Mutations in a nanobody designed against a TfoX/Sxy family protein

The target is a TfoX/Sxy family protein from Nitrososphaerota.

Target sequence: MKFQKANAEMVSFFDAIAPAAGAGIEKRKMFGYPCRFVNGNLFMGLYNNNMILRLPENDRADFVKLGGKPFEPMPGRIMKEYVLVPKEMIRSRGLKAWIGRSLSYASALPPKQKKAKKKK

Starting nanobody, numbered sequentially along the chain: QVQLVESGGGVVQTGDSLMLSCTVSGHTDNLLAMGWFRQTPRKQREFVAAISWSGDRTIYGNSVKGRFTVSRDNAKNMVYLRMNSLKPEDTAVYFCAVGIPDDDRVGDVDEWDYWGQGTQVTVSS

A model of the two together, with the target as the first chain:
Amino acid sequence: MKFQKANAEMVSFFDAIAPAAGAGIEKRKMFGYPCRFVNGNLFMGLYNNNMILRLPENDRADFVKLGGKPFEPMPGRIMKEYVLVPKEMIRSRGLKAWIGRSLSYASALPPKQKKAKKKK
Amino acid sequence: QVQLVESGGGVVQTGDSLMLSCTVSGHTDNLLAMGWFRQTPRKQREFVAAISWSGDRTIYGNSVKGRFTVSRDNAKNMVYLRMNSLKPEDTAVYFCAVGIPDDDRVGDVDEWDYWGQGTQVTVSS
Repeated sequence: MKFQKANAEMVSFFDAIAPAAGAGIEKRKMFGYPCRFVNGNLFMGLYNNNMILRLPENDRADFVKLGGKPFEPMPGRIMKEYVLVPKEMIRSRGLKAWIGRSLSYASALPPKQKKAKKKK
Repeated sequence: QVQLVESGGGVVQTGDSLMLSCTVSGHTDNLLAMGWFRQTPRKQREFVAAISWSGDRTIYGNSVKGRFTVSRDNAKNMVYLRMNSLKPEDTAVYFCAVGIPDDDRVGDVDEWDYWGQGTQVTVSS
């Protein structure tokens, strides 16, 4: 099967599966990629057309056992609070449950002061 | 806690080049961007450049695009600003910052979590 990976396709998928804006959830972009914040804390986004999730340590360990990867955007620089969702998990029925855990984790973090400034 | 220390400032002449460095230390695990701002005495801080943690994505302010280059050293916790073709209007205190800025608000100082103390760049006519 020929797989064609386009930035627009991943953006469309991301927007379809990510929690909607509201109740402290904000849509943002970082370096041209969509992401989601809750109360000023990042919990999911795209990075080079791969999805990342912010998760607590035990959930990160479980996610990696299921084929996820540590988020290492450059060699030797692991972003410890994030995991990278592999392509095979993008179609997984369990992905929404992992996004839910990410949102719950980030919602329990202390709110950031700058979260009061919303996009217009 | 994150600490940032800028270095490399000084007095140069119009047309010269200069490279600024920023050493970043502390807990950076949740921070996805590093950036440079500048400030003159009568103005608010102006966005200069930003770079993703991966080092492969950059954003430049319009006044410096094509002349300045932001980069990272992946062997160190450092970010650089190479400034070419300097003009008197580039005279300012230059600050480095780290955070998770929204693209549409990258110039908003509130989008950046930690700041250095600044380094002076003076460009003579």

All structures and outcomes here are computed predictions, and none has been tested experimentally.

The first mutant changes histidine 27 to tryptophan in CDR1, where the histidine has no steady contact with the target. It is predicted to bind comparably to the starting design, which remains the template. Trp27 only grazes target Arg77, so the larger ring probably buries little extra surface.

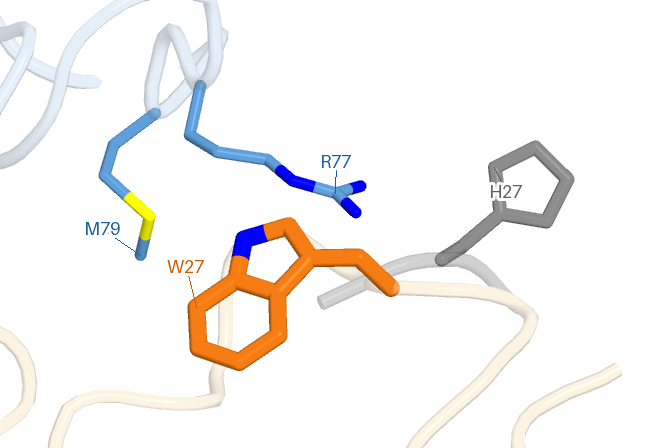
Histidine 27 to tryptophan near target Arg77 and Met79, with the old side chain gray, the new one orange and target residues blue. In every panel, a dashed line is a polar contact in that particular model; the text follows the consensus of the predictions, so the two can differ.

In CDR2, mutating tryptophan 53 to arginine replaces a ring that rests on target Arg77 and Met79. If this mutation is introduced, binding is expected to weaken sharply. The mutant cannot be placed reliably on the target. Lost packing and a positive charge beside Arg77 are plausible causes.

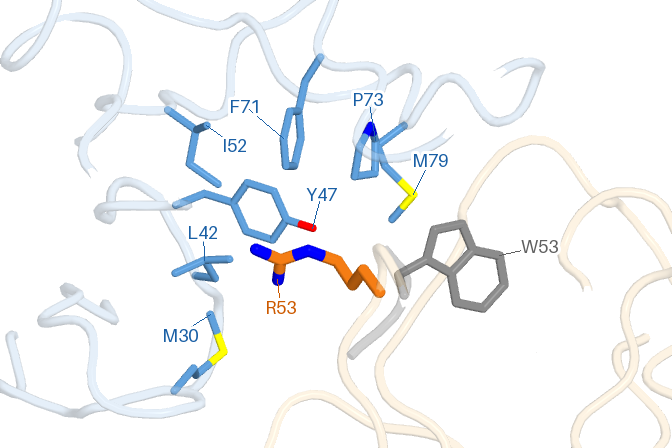
Tryptophan 53 to arginine, overlaid on the earlier pose, with target Tyr47, Phe71, Pro73 and Met79.

The next mutant pairs aspartate 56 to glutamine with aspartate 104 to glycine. Asp56 hydrogen-bonds to target Asn48, while Asp104 has no stable partner on the target. Modeling suggests that the binder loses affinity. No dependable pose emerges, so a lost hydrogen bond or a more flexible CDR3 can only be guessed at.

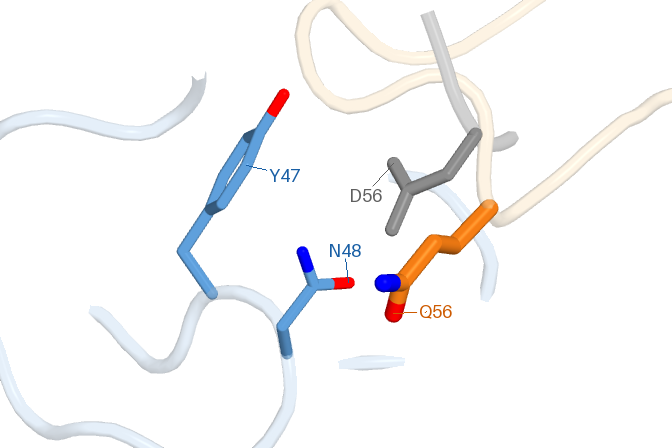
Aspartate 56 to glutamine, with target Tyr47 and Asn48.

Methionine 34 to leucine is combined with isoleucine 100 to aspartate. Met34 makes no lasting target contact, and Ile100 in CDR3 lies against target Met30 and Phe37. With these mutations, predicted binding goes up, and the mutant becomes the template. Leu34 also stays off the target. Asp100 keeps the packing and adds a backbone hydrogen bond to target Arg28 and salt bridges with Arg28, Lys112 and Lys115, while binder Glu111 loses its bridge to Arg28. A small polar residue may suit this boundary between nonpolar and charged surface, although neither mutation is isolated.

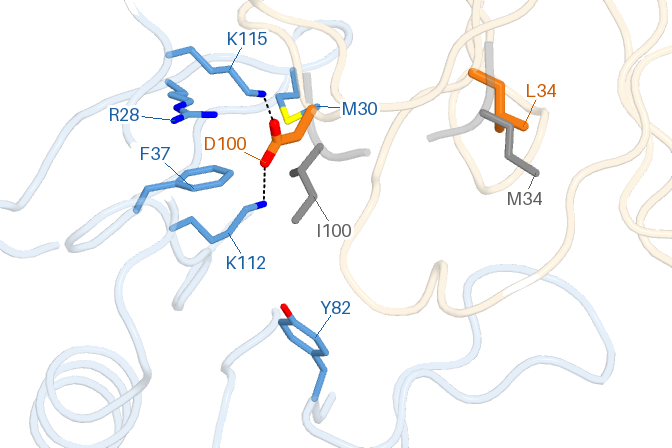
Isoleucine 100 to aspartate and methionine 34 to leucine, with target Arg28, Met30, Phe37, Lys112 and Lys115.

Arginine 57 to lysine accompanies aspartate 102 to leucine. Arg57 contacts target Gln4, Phe31 and Tyr33, hydrogen-bonding to the tyrosine, and Asp102 bonds to the backbone of target Lys29. In the modeled complex, this mutant binds far less favorably than the template. Both hydrogen bonds disappear, Leu102 settles against target Arg28 and Phe37, and the pose shifts, with binder Asp100 losing its bonds to Arg28. The new packing apparently cannot replace these polar contacts.

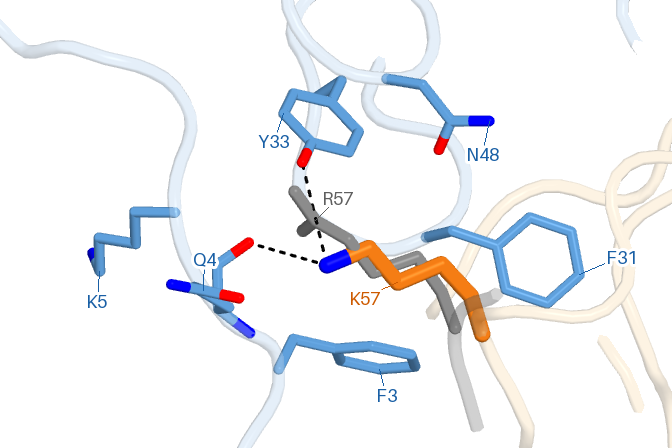
Arginine 57 to lysine, with target Gln4, Phe31 and Tyr33.

Tryptophan 53 to phenylalanine shrinks the ring that leans on target Arg77. Given this mutation, the binder is expected to roughly equal the template, which is retained. Phe53 only brushes Arg77, yet it fares much better than arginine did, suggesting that aromatic character matters more here than ring size.

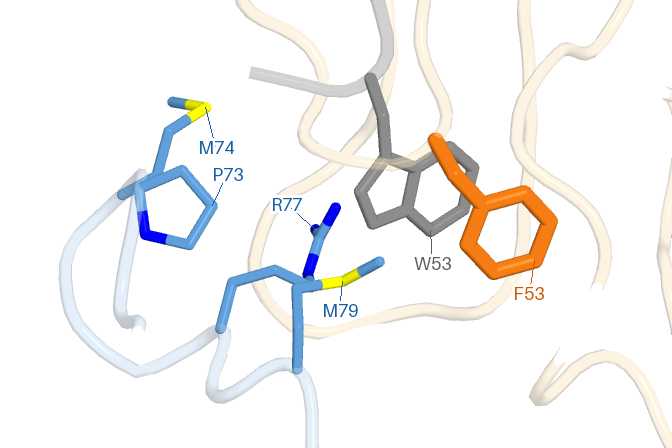
Tryptophan 53 to phenylalanine, with target Pro73, Met74, Arg77 and Met79.

Arginine 57 to asparagine is paired with aspartate 103 to tyrosine. Arg57 touches target Gln4, Phe31 and Tyr33. Asp103 lies along target Lys29 to Phe31, pairs backbone to backbone with Lys29, and hydrogen-bonds to the backbone of Phe31 and Gly32. The mutant is a much weaker predicted binder than the template. Asn57 touches only Phe31, and Tyr103 keeps the backbone pairing but loses the bonds to Phe31 and Gly32. Binder Asp100 also loses its bonds to target Arg28. Either mutation could be responsible.

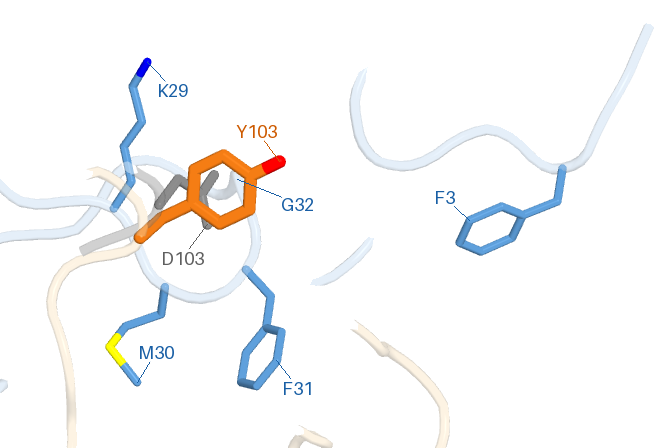
Aspartate 103 to tyrosine, with target Lys29, Met30, Phe31 and Gly32.

Arginine 57 to asparagine recurs with aspartate 100 to isoleucine, replacing the residues that bond to target Tyr33 and to target Arg28, Lys112 and Lys115, respectively. If both are introduced, binding is predicted to weaken. Asn57 finds hydrogen bonds to target Asn48 and the Gln4 backbone but leaves Tyr33, and Ile100 keeps only the packing on target Met30 and Phe37. The cost may arise at either position.

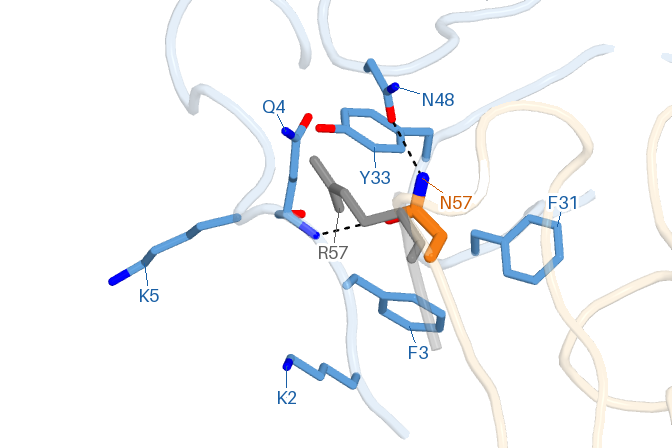
Arginine 57 to asparagine, with target Phe3, Gln4, Phe31, Tyr33 and Asn48.

Threonine 58 to serine comes with aspartate 103 to glutamate. Thr58 hydrogen-bonds to the backbone of target Met1, and Asp103 to that of Lys29, Phe31 and Gly32. Modeling suggests that the binder retains its affinity, and the template is unchanged. Ser58 lightly touches target Phe3 and Phe31, while Glu103 preserves the aspartate's hydrogen bonds. A longer carboxylate side chain thus seems able to do the same job.

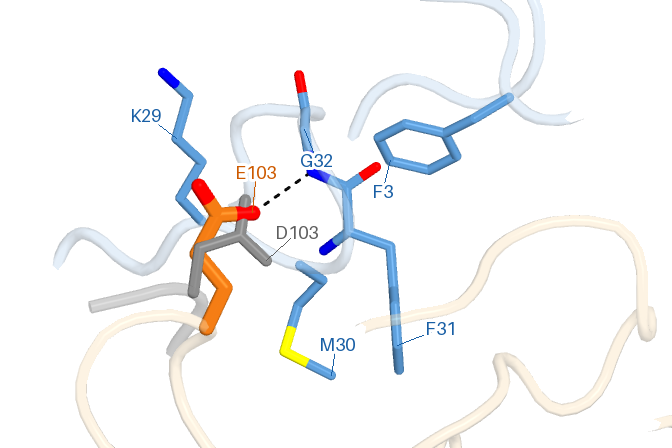
Aspartate 103 to glutamate, with target Lys29, Phe31 and Gly32.

Another mutant combines aspartate 29 to asparagine with isoleucine 59 to tyrosine. Asp29 has no steady target contact in this template, and Ile59 sits against target Phe3 and Phe31. With these mutations, predicted binding stays about level, and neither is kept. Asn29 reaches target Lys80, Tyr59 holds Phe31, and binder Asn30 engages target Arg54 and Tyr82. Binder Asp100 loses its bonds to target Arg28, however, so gains and losses may cancel.

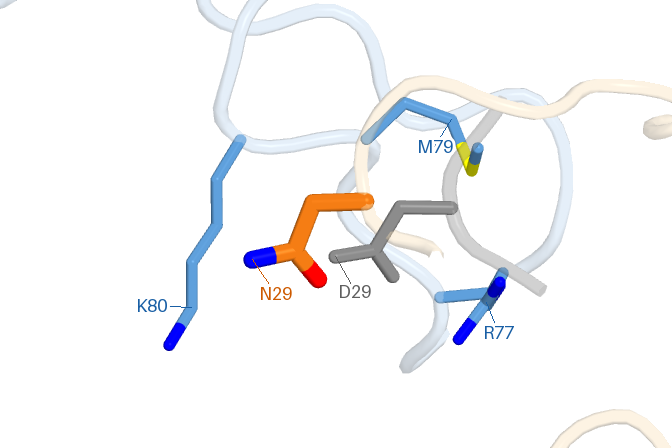
Aspartate 29 to asparagine, with target Arg77, Met79 and Lys80.

Aspartate 100 to asparagine removes the charge that pairs with target Arg28, Lys112 and Lys115. In the modeled complex, the mutant binds more favorably than the template and replaces it. Asn100 gives up the salt bridges and nestles against target Met30, Phe37 and Leu42. Binder Asn30 gains contact with target Arg54 and Glu81 and a backbone hydrogen bond to Tyr82. A neutral amide is probably less costly than a carboxylate to bury against this nonpolar patch, and exposed salt bridges often contribute little.

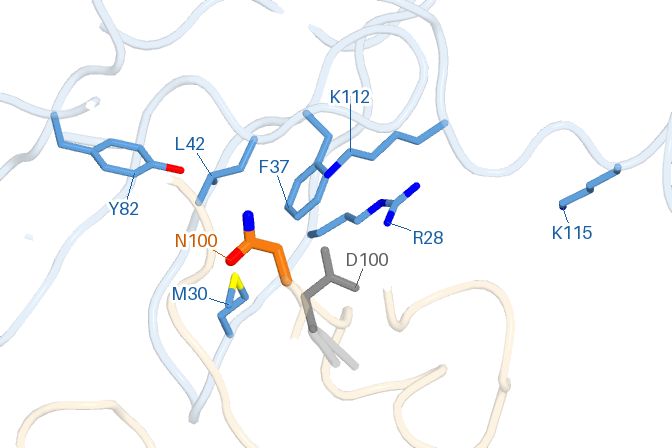
Aspartate 100 to asparagine, with target Arg28, Met30, Phe37 and Leu42.

Aspartate 103 to isoleucine puts a branched hydrocarbon where the aspartate bonds to the target backbone at Lys29, Phe31 and Gly32. Given this mutation, the binder is expected to fall far short of the template. Its pose is too uncertain to assign contacts, but isoleucine's side chain cannot accept hydrogen bonds, which likely explains the loss.

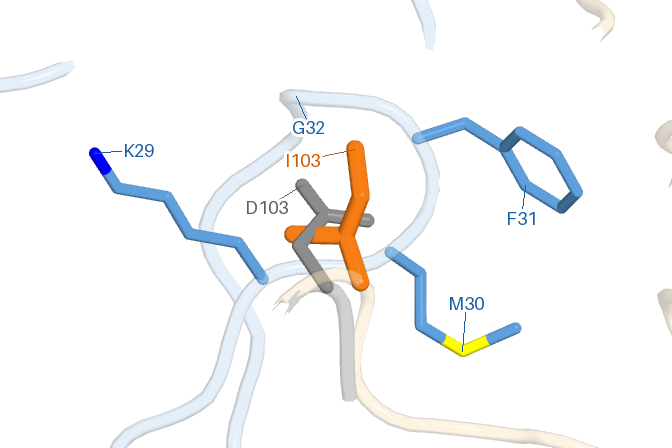
Aspartate 103 to isoleucine, with target Lys29 through Gly32.

Serine 52 to asparagine is paired with glutamate 111 to asparagine. Ser52 touches target Phe31, and in this template Glu111 forms a salt bridge with target Arg28. The mutant is a stronger predicted binder and becomes the template. Asn52 stays on Phe31, Asn111 hydrogen-bonds to Arg28, and binder Arg57 trades a bond to target Asn48 for one to the Phe31 backbone. Binder Asp102 loses its bond to target Lys29. A better fit around Phe31 may help, but the contacts do not show which mutation matters.

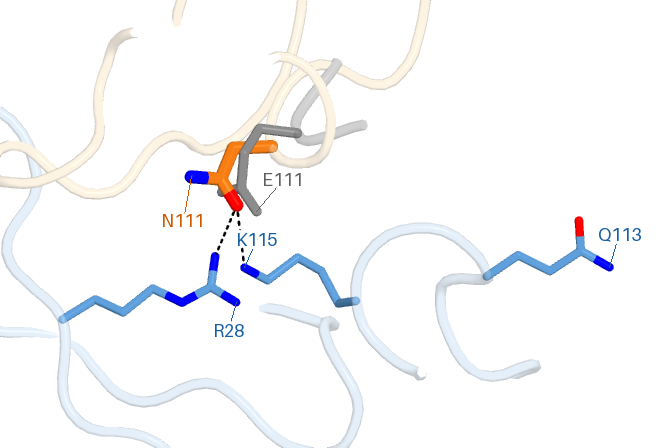
Glutamate 111 to asparagine, with target Arg28, Gln113 and Lys115.

Arginine 57 to methionine accompanies aspartate 103 to leucine. Arg57 now hydrogen-bonds to target Gln4, Phe31 and Tyr33, and Asp103 to target Lys29, Phe31 and Gly32. If both are introduced, binding is predicted to weaken greatly. No reliable pose is found. The outcome resembles that of isoleucine at 103, although losing the arginine may also contribute.

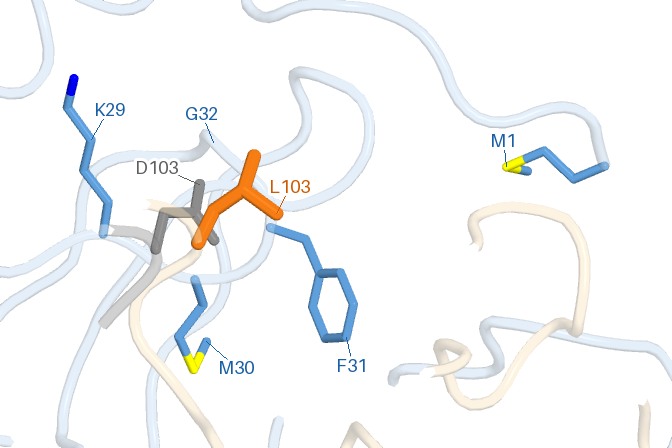
Aspartate 103 to leucine, with target Met1 and Lys29 through Gly32.

Asparagine 100 to methionine lengthens the side chain facing target Met30, Phe37 and Leu42. Modeling suggests that the binder loses affinity. Met100 keeps those neighbors and adds a backbone hydrogen bond to target Arg28, but binder Asp29 leaves target Lys80, and binder Asn30 leaves target Arg54 and Glu81 while gaining a bond to Tyr82. The extra bulk may disturb how CDR1 sits.

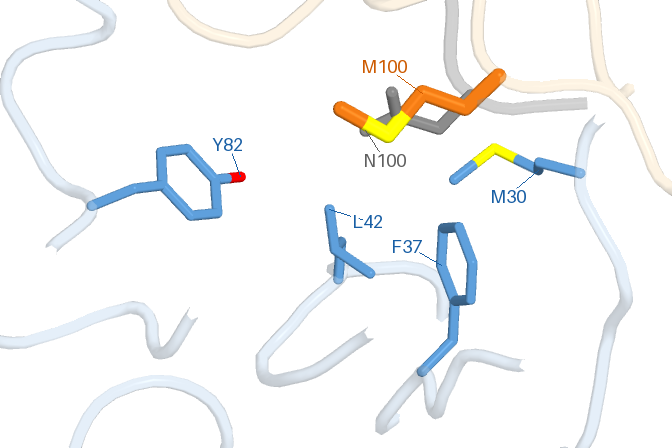
Asparagine 100 to methionine, with target Met30, Phe37, Leu42 and Tyr82.

Leucine 32 to isoleucine is combined with aspartate 103 to valine. Leu32 rests on target Met30, Leu42 and Met79, while Asp103 holds the target backbone around Phe31. With these mutations, predicted binding drops steeply. The complex has no trustworthy arrangement. Losing the carboxylate could be sufficient cause, so the effect of Ile32 is unknown.

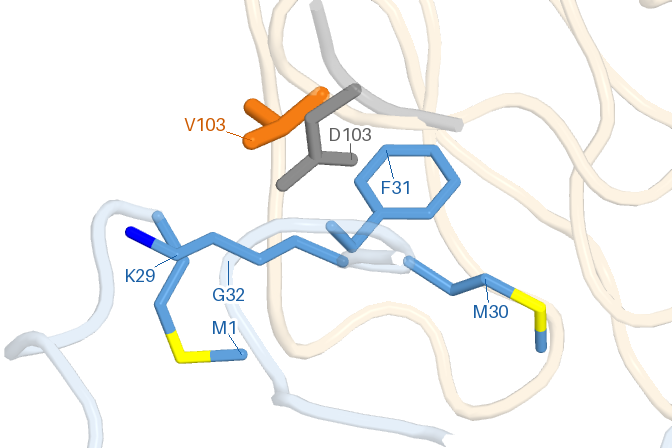
Aspartate 103 to valine, with target Lys29, Met30, Phe31 and Gly32.

Leucine 32 to tyrosine alone alters the residue that meets target Met30, Leu42 and Met79. In the modeled complex, the mutant binds far less favorably than the template. Tyr32 abandons that patch and hydrogen-bonds to target Lys112, and binder Asp29 and Asn30 lose their packing. The ring is probably too large or too polar for the space leucine fills.

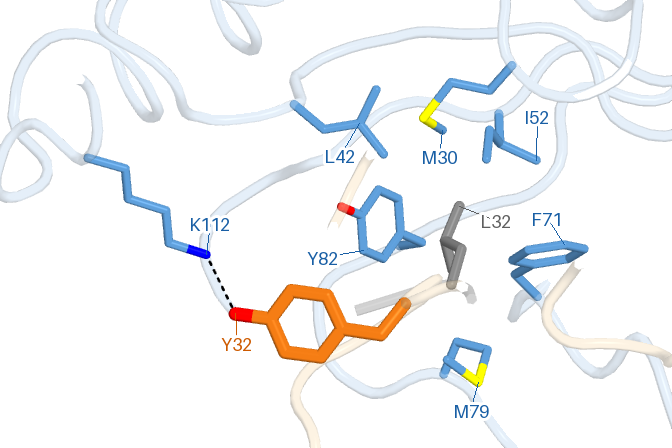
Leucine 32 to tyrosine, with target Met30, Leu42, Met79 and Lys112.

Asparagine 30 to serine is paired with asparagine 52 to serine. Asn30 contacts target Arg54 and Glu81 and makes a backbone hydrogen bond to Tyr82, and Asn52 touches target Phe31. Given these mutations, the binder is expected to fall short of the template. Ser30 keeps Glu81 and Tyr82 but loses Arg54, while Ser52 still meets Phe31. Shortening either side chain could account for the decline.

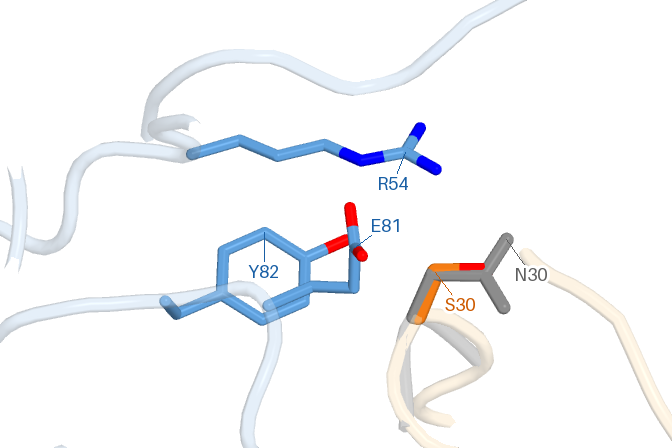
Asparagine 30 to serine, with target Arg54, Glu81 and Tyr82.

The best design carries methionine 34 to leucine, serine 52 to asparagine, isoleucine 100 to asparagine and glutamate 111 to asparagine. It is predicted to bind far better than the starting nanobody, with a confidently modeled interface.

Final sequence: QVQLVESGGGVVQTGDSLMLSCTVSGHTDNLLALGWFRQTPRKQREFVAAINWSGDRTIYGNSVKGRFTVSRDNAKNMVYLRMNSLKPEDTAVYFCAVGNPDDDRVGDVDNWDYWGQGTQVTVSS

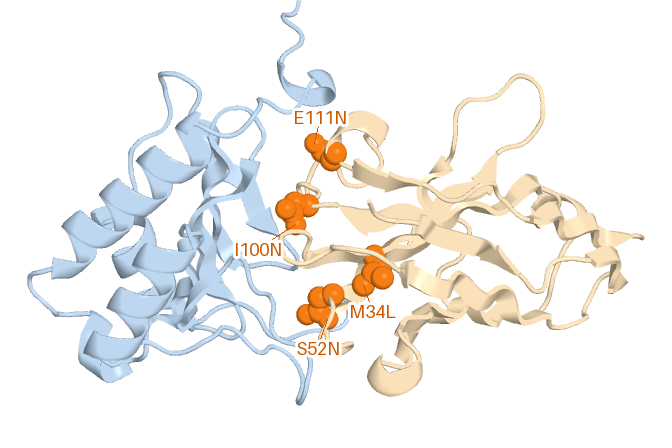
The final complex, with the target pale blue, the binder pale orange and side chains that differ from the start as orange spheres.

The predictions favor a binder that covers the target's nonpolar surface while hydrogen-bonding to its backbone around Phe31. Binder position 103 calls for a carboxylate, with aspartate retained and glutamate apparently tolerated. On the target patch around Met30 and Leu42, leucine suits binder position 32, and a compact, neutral asparagine suits position 100 better than aspartate or methionine. An aromatic ring is favored at binder position 53, beside target Arg77 and Met79. Binder Arg57, Asn30, Asn52 and Asn111 also appear worth keeping, although the evidence comes only from paired mutations.

The predictions disfavor hydrophobic residues at binder position 103, arginine at 53 and tyrosine at 32. They also give little reason to match every basic target residue with an acid, since modeled binding improves in mutants that give up the salt bridges at binder positions 100 and 111.